# Shaping a minibinder against a phage head-tail joining protein

An arginine stands out on the target, a phage head-tail joining family protein: in the starting complex, acidic, polar and hydrophobic side chains of a 93-residue minibinder all gather around it.

Target sequence: MQKTAIRNFRHQIKFLENITLEPMEEDRWIEKLTVYAEIIPLCDNKFLALENISFGHVITEGYFLFKIRFIKNITTKMRIIFKEREFEIKRVINVEEKGKFLNIIALEYVS

Starting binder sequence: MEEVFREVVLNPDFQRILREFGMEDELRELERMLTGPPKDPQYRSLLDQVRQAESPDEVKEAVINFILDAFAYKYGFESEEMEEELRRVLLGQ

Co-folded model of the target and the binder:
């Protein structure tokens, strides 16, 4: 009997790096990396979000957790692209100091 | 650090582990990278990481992390056994 795999869905994402040389120029973005990531929307944690809203008026709408295996030089100045959706990176967390995983908190651009 | 990458890809224990865990297609793509630029953006990203590496261990970590992510993408779960074997063979852990 073959072992049934537990599906932790990974998705392909891209990191963009801003290479704009002058602050008044058009933003120039290049694709720096393409990697696999687990993607978790944080807005569905209604209990924690509602508790935060009640006590600190904090809104987690549009926030996503991207979990990837460790890659050096991922910074909050980069952006994530997933299926034409663009995300602003807010935090990069090195999980457990072992350098095996990064948890990336990102906010989806809406316009 | 491309020489370290070549040594990793051609390491017989590394190749055996990839074959044992059903990663032979990925091994073939890694082998192609030794003789030409990769077409797949995921493999191009790995090559860029290798080129930016400042030590042999950084190259080995980059390859290990790439393979473990590719495994999880392909099969839908993390393999601690594969990670242990890869780290033992490449990093002496």
């Amino acid at each position: 009997m073959q072992k049934t795999a537990i599906r932790n869905f990974r998705h392909q994402i891209k990191f963009l790096e801003n290479i704009t040389l002058e602050p008044m120029e058009e933003d120039r973005w290049i694709e720096k990396l393409t990697v696999y990531a687990e993607i978790i929307p944080l807005c569905d944690n209604k209990f924690l979000a509602l508790e935060n809203i009640s006590f600190g008026h904090v809104i987690t709408e549009g926030y996503f957790l991207f979990k990837i295996r460790f890659i050096k030089n991922i910074t909050t100045k980069m952006r994530i692209i997933f299926k034409e959706r663009e995300f602003e990176i807010k935090r990069v967390i090195n999980v457990e100091e072992k350098g095996k995983f990064l948890n990336i908190i990102a906010l989806e651009y809406v316009s | 650090m491309e020489e370290v990458f070549r040594e990793v890809v051609l390491n017989p224990d590394f190749q055996r582990i990839l074959r044992e865990f059903g990663m032979e297609d990925e091994l073939r793509e890694l082998e192609r990278m030794l003789t030409g630029p990769p077409k797949d953006p995921q493999y191009r990203s790995l090559l860029d990481q290798v080129r930016q590496a400042e030590s042999p261990d950084e190259v080995k970590e980059a390859v290990i992390n790439f393979i473990l992510d590719a495994f999880a993408y392909k099969y839908g779960f993390e393999s601690e056994e594969m990670e242990e074997e890869l780290r033992r063979v490449l990093l002496g852990q």

This arginine, target R69, meets binder helices 5 and 6 and a short strand, while helix 4 lies along target L33 to Y36. All structures and outcomes here are computed predictions, untested by experiment. Each mutant is compared with the parent sequence, the best binder up to that point.

## D48I

D to I at position 48 is likely beneficial for predicted binding. On helix 4, the aspartate only grazes target K32, whereas isoleucine rests against both K32 and L33, plausibly burying more nonpolar surface. The mutant becomes the parent sequence.

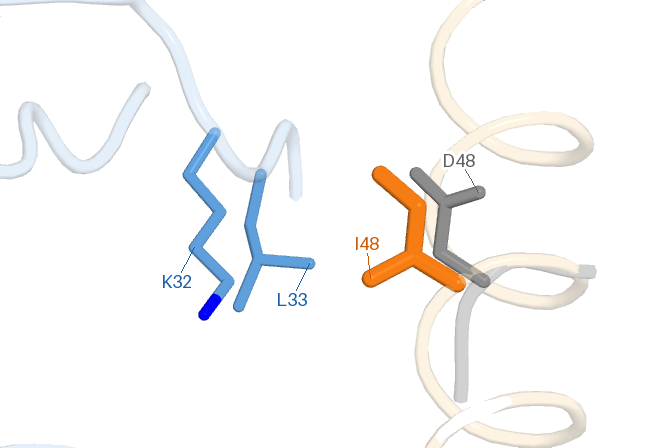
D48I beside target K32 and L33, with the old side chain gray, the new one orange and target residues blue. Dashes in these pictures mark polar contacts in a single prediction; only those that persist from model to model count as bonds in the text.

## Q52S and Y73I

Q to S at position 52 with Y to I at position 73 is predicted to reduce binding. Serine loses a hydrogen bond to the backbone of target K72, while isoleucine still meets target R10 and Y36. Either mutation could be responsible, and neither is kept.

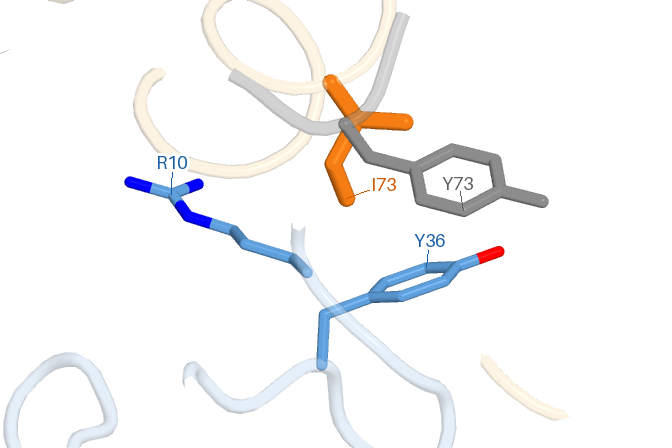
Y73I beside target R10 and Y36.

## Q42P

The modelled effect of Q to P at position 42 is favorable. This helix 4 residue keeps target T34 and Y36 and exchanges V35 for Q12. Binder F66 and A70 now reach target Y36 too, suggesting a closer fit around its ring. Proline is carried forward.

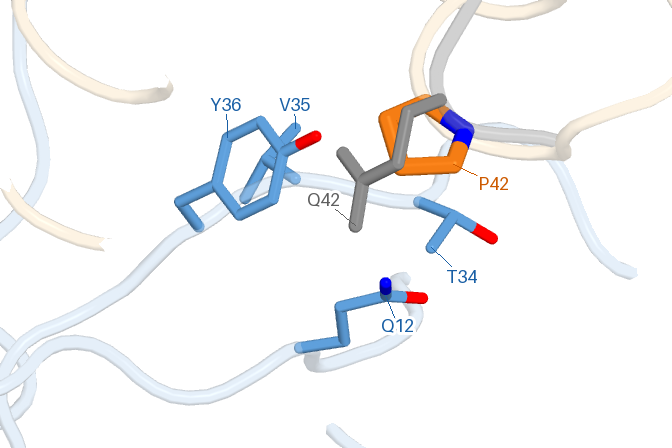
Q42P beside target Q12, T34, V35 and Y36.

## D69H

With D to H at position 69, much predicted affinity is lost. The helix 5 aspartate forms a salt bridge with target R10 and lies against Y36 and R69. Histidine lacks that charge and may crowd the site, but the mutant yields no reliable complex to inspect.

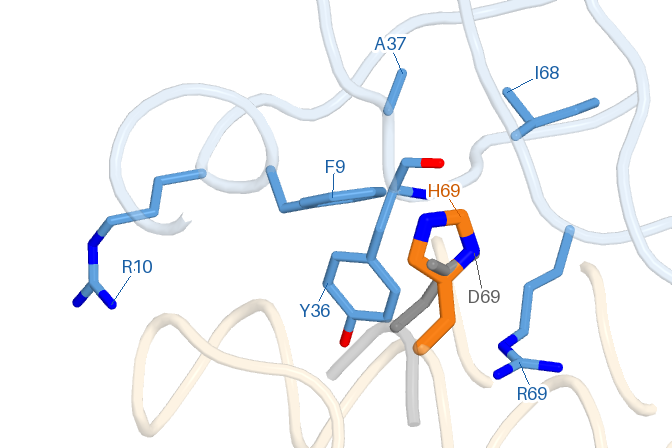
D69H near target R10, Y36 and R69.

## E58M, D69T and E78S

E to M at position 58, D to T at position 69 and E to S at position 78 are together likely very detrimental to predicted binding. They remove acids that pair with target K72, R10 and R69. The binder cannot be placed confidently, and their individual costs are unresolved.

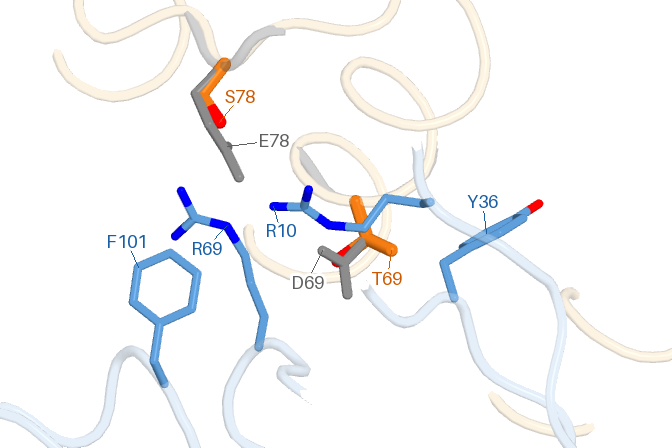
D69T and E78S laid onto the parent pose, near target R10, Y36 and R69.

## A72E and E78S

A to E at position 72 with E to S at position 78 is expected to reduce binding sharply. In the parent sequence, A72 touches target R10 and E78 bridges target R10 and R69. The relocated acid apparently cannot compensate here, although the mutant's arrangement is uncertain.

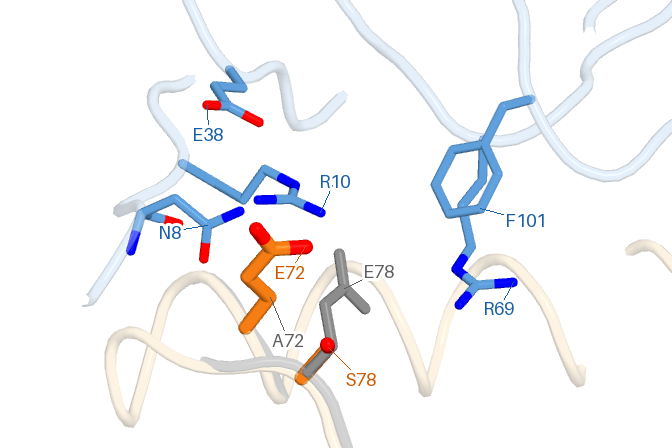
A72E and E78S laid onto the parent pose, near target R10 and R69.

## R87K

The computed effect of R to K at position 87 is neutral. The helix 6 arginine sits near the like charge of target R69, while lysine makes no lasting contact. Easing that apparent repulsion brings no clear gain, so arginine stays.

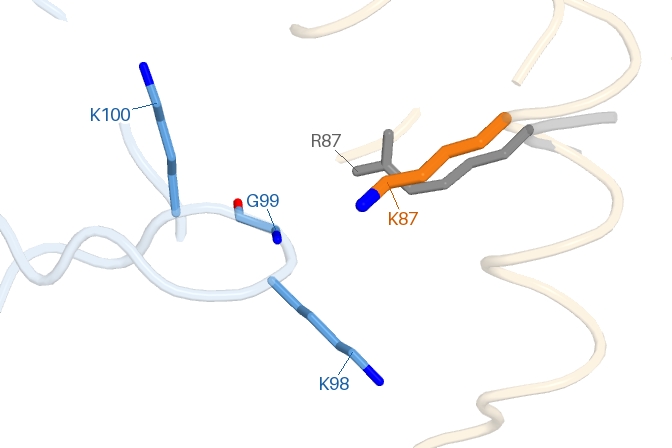
R87K near target K98, G99 and K100.

## S45Q

As a result of S to Q at position 45, predicted affinity falls steeply. The helix 4 serine nestles against target L33 and hydrogen-bonds to the T34 backbone. Glutamine gives no dependable pose, perhaps because it is too long for this close approach.

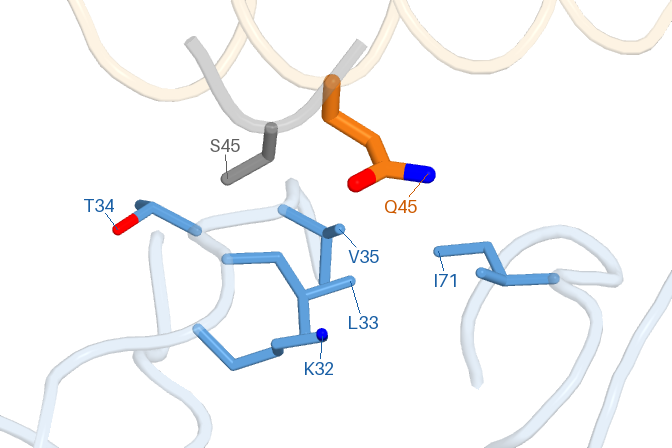
S45Q near target L33, T34 and I71.

## S45I and Q52E

S to I at position 45 with Q to E at position 52 is likely very harmful to modelled binding. Isoleucine has no hydroxyl to offer target T34, whereas position 52 holds target K72 through a backbone bond that glutamate could retain. Suspicion falls on isoleucine, though no trustworthy structure confirms it.

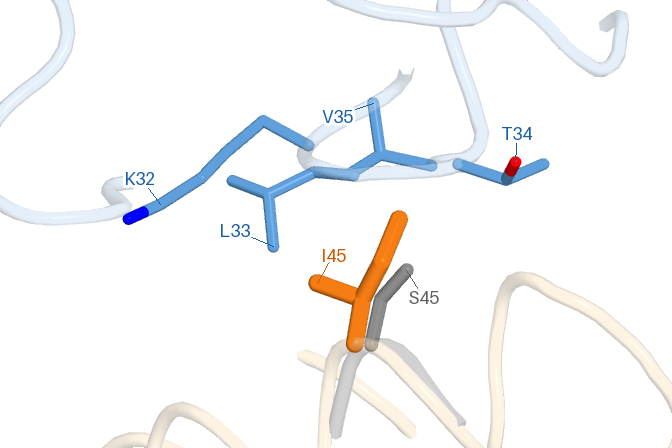
S45I laid onto the parent pose, near target L33 and T34.

## D69L

D to L at position 69 is predicted to reduce binding greatly. Leucine cannot form the salt bridge to target R10, and no convincing complex emerges. Like histidine, it may occupy space beside the target's arginines without balancing their charge.

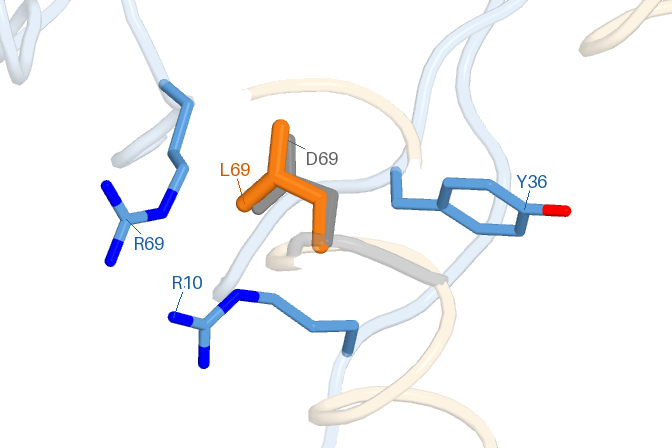
D69L laid onto the parent pose, near target R10, Y36 and R69.

## Q52E and A53S

The predicted effect of Q to E at position 52 with A to S at position 53 is favorable. E52 keeps its backbone bond to target K72 and adds a salt bridge with target K32, while loop residue S53 has no stable partner. The bridge is a plausible cause but is not tested alone. Both mutations are kept.

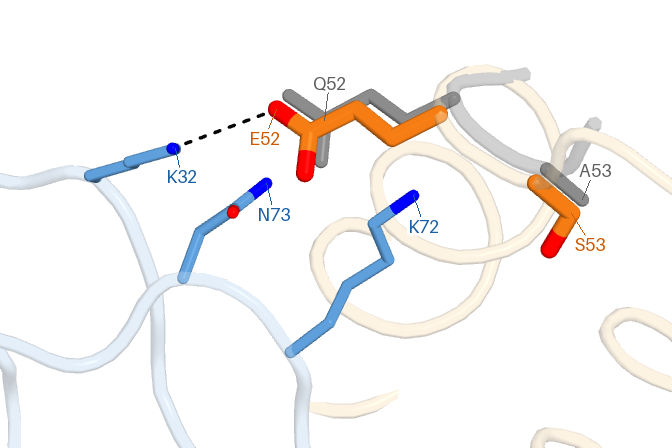
Q52E and A53S beside target K32, K72 and N73.

## D69G, A72E and E78G

As a result of D to G at position 69, A to E at position 72 and E to G at position 78, predicted affinity is gained. The binder shifts, giving up the salt bridges from D69 and E78. E72 now pairs with target R7 and R69 and leans on F9, while G78 bonds backbone to backbone with target A5. Glycine may allow a rearrangement that larger residues obstruct. All three enter the parent sequence and share the credit.

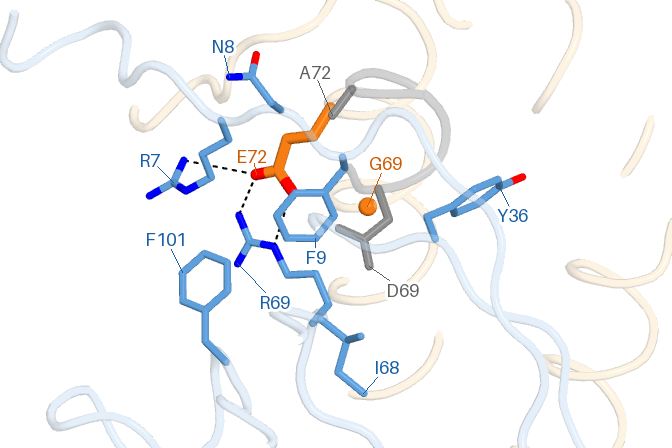
D69G and A72E near target R7, F9, Y36 and R69.

## F77Y and G78S

F to Y at position 77 with G to S at position 78 is likely neutral for predicted binding. The binder strand keeps its contacts with target T4 and A5, and serine's added hydrogen bond to target R7 brings no evident advantage. Neither is adopted.

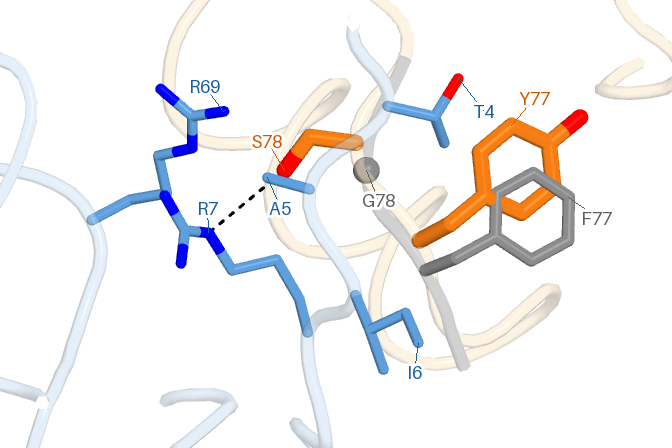
F77Y and G78S beside target T4, A5 and R7.

## A70G

A to G at position 70 does essentially nothing to computed binding. Contact with target Y36 fades both here and at binder F66, suggesting that this packing is dispensable. Alanine remains.

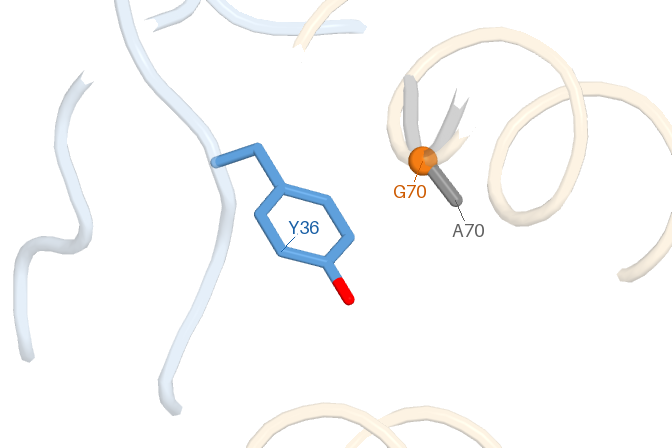
A70G beside target Y36.

## S45Y and G78L

The modelled effect of S to Y at position 45 with G to L at position 78 is strongly detrimental. Tyrosine loses the bond to target T34, and binder I48 and Q49 lose their packing. Leucine touches target A5 and F101 but forfeits the backbone bond. The pair is discarded.

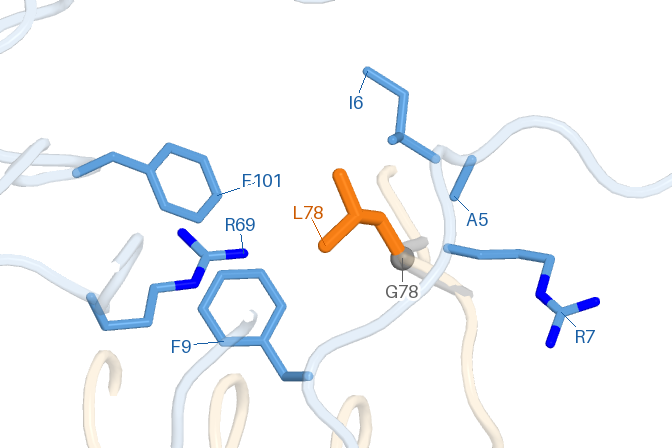
G78L near target A5 and F101.

## E58Q

With E to Q at position 58, predicted affinity is neither gained nor lost. Glutamine still touches target K72, but the salt bridges to it from binder E58 and E54 disappear, so they probably contribute little. The parent sequence stands.

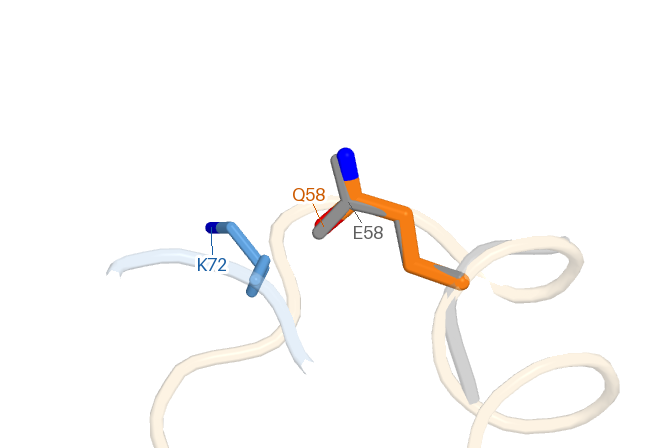
E58Q beside target K72.

## E72A and F77K

E to A at position 72 with F to K at position 77 is likely neutral for modelled binding. Alanine keeps target F9 but loses the bridges to R7 and R69, and lysine releases target T4. New contacts from binder N65 to target R69 may compensate. Neither mutation is retained.

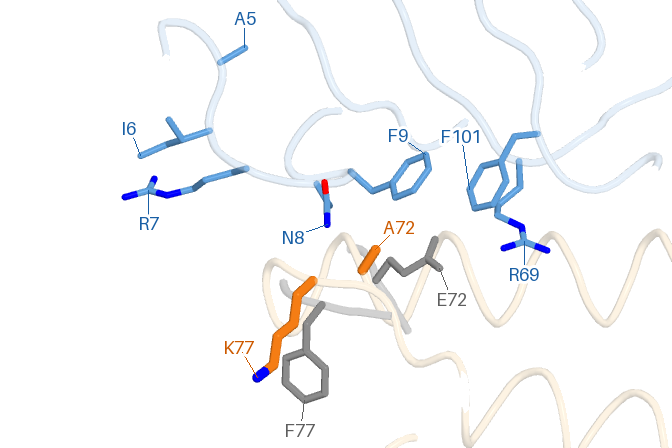
E72A and F77K near target R7, F9 and R69.

## S45Y

S to Y at position 45 is expected to reduce binding severely, even alone. Tyrosine still meets target L33, but the T34 hydrogen bond vanishes, binder I48 leaves target K32 and L33, and binder Q49 leaves target I71. The bulky ring probably props helix 4 away. Serine stays.

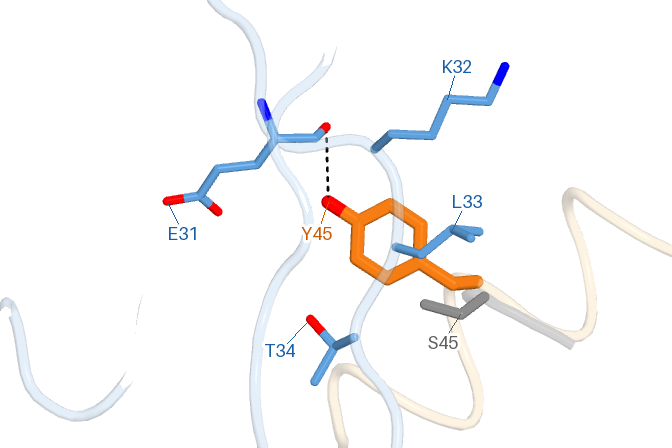
S45Y beside target K32, L33 and T34.

## T35S and G78E

The predicted effect of T to S at position 35 with G to E at position 78 is neutral. Position 35, on helix 3, has no persistent target contact either way. E78 keeps the backbone bond to target A5, touches F101 and pairs with R7. These contacts do not explain the lack of gain, and the parent sequence is unchanged.

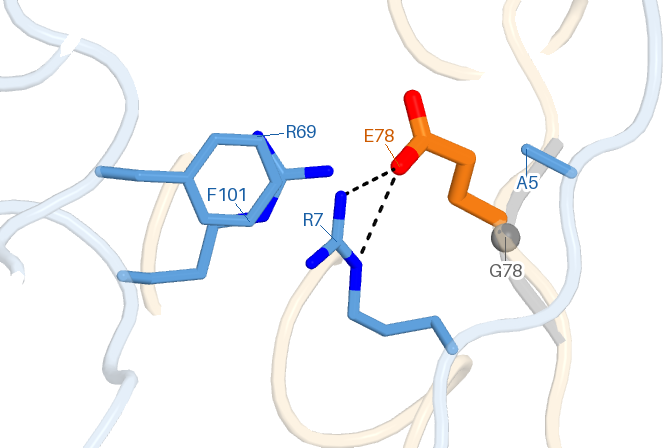
G78E near target A5, R7 and F101.

## What the target wants

The best design combines Q42P, D48I, Q52E, A53S, D69G, A72E and E78G, and is predicted to bind far better than the start.

Final binder sequence: MEEVFREVVLNPDFQRILREFGMEDELRELERMLTGPPKDPPYRSLLIQVRESESPDEVKEAVINFILGAFEYKYGFGSEEMEEELRRVLLGQ

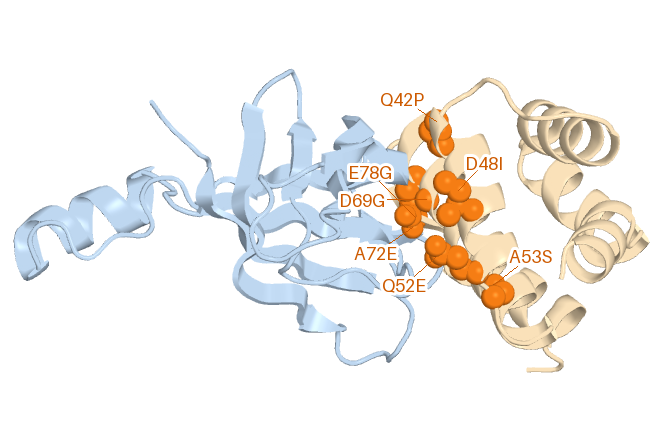
The final complex, with the target pale blue, the binder pale orange and side chains that differ from the start as orange spheres.

On binder helix 4, the predictions favor a close fit along target K32 to Y36: proline at 42, a small hydrogen-bonding serine at 45, hydrophobic isoleucine at 48 and, alongside S53, an acid at 52. Larger residues at 45 are best avoided, since every mutant carrying one fares much worse.

Around target R7, R10 and R69, the predictions favor binder G69, E72 and G78 as a set, with binder Y73 spanning target F9 to Q12 and Y36. The acid at 72 appears replaceable once that arrangement exists. Serine or glutamate at 78 preserves the backbone pairing with target A5, while histidine or leucine in place of D69 is strongly disfavored. Positions 58, 70, 77 and 87 tolerate the mutations tried in the neutral mutants, and an extra salt bridge does not by itself ensure better predicted binding.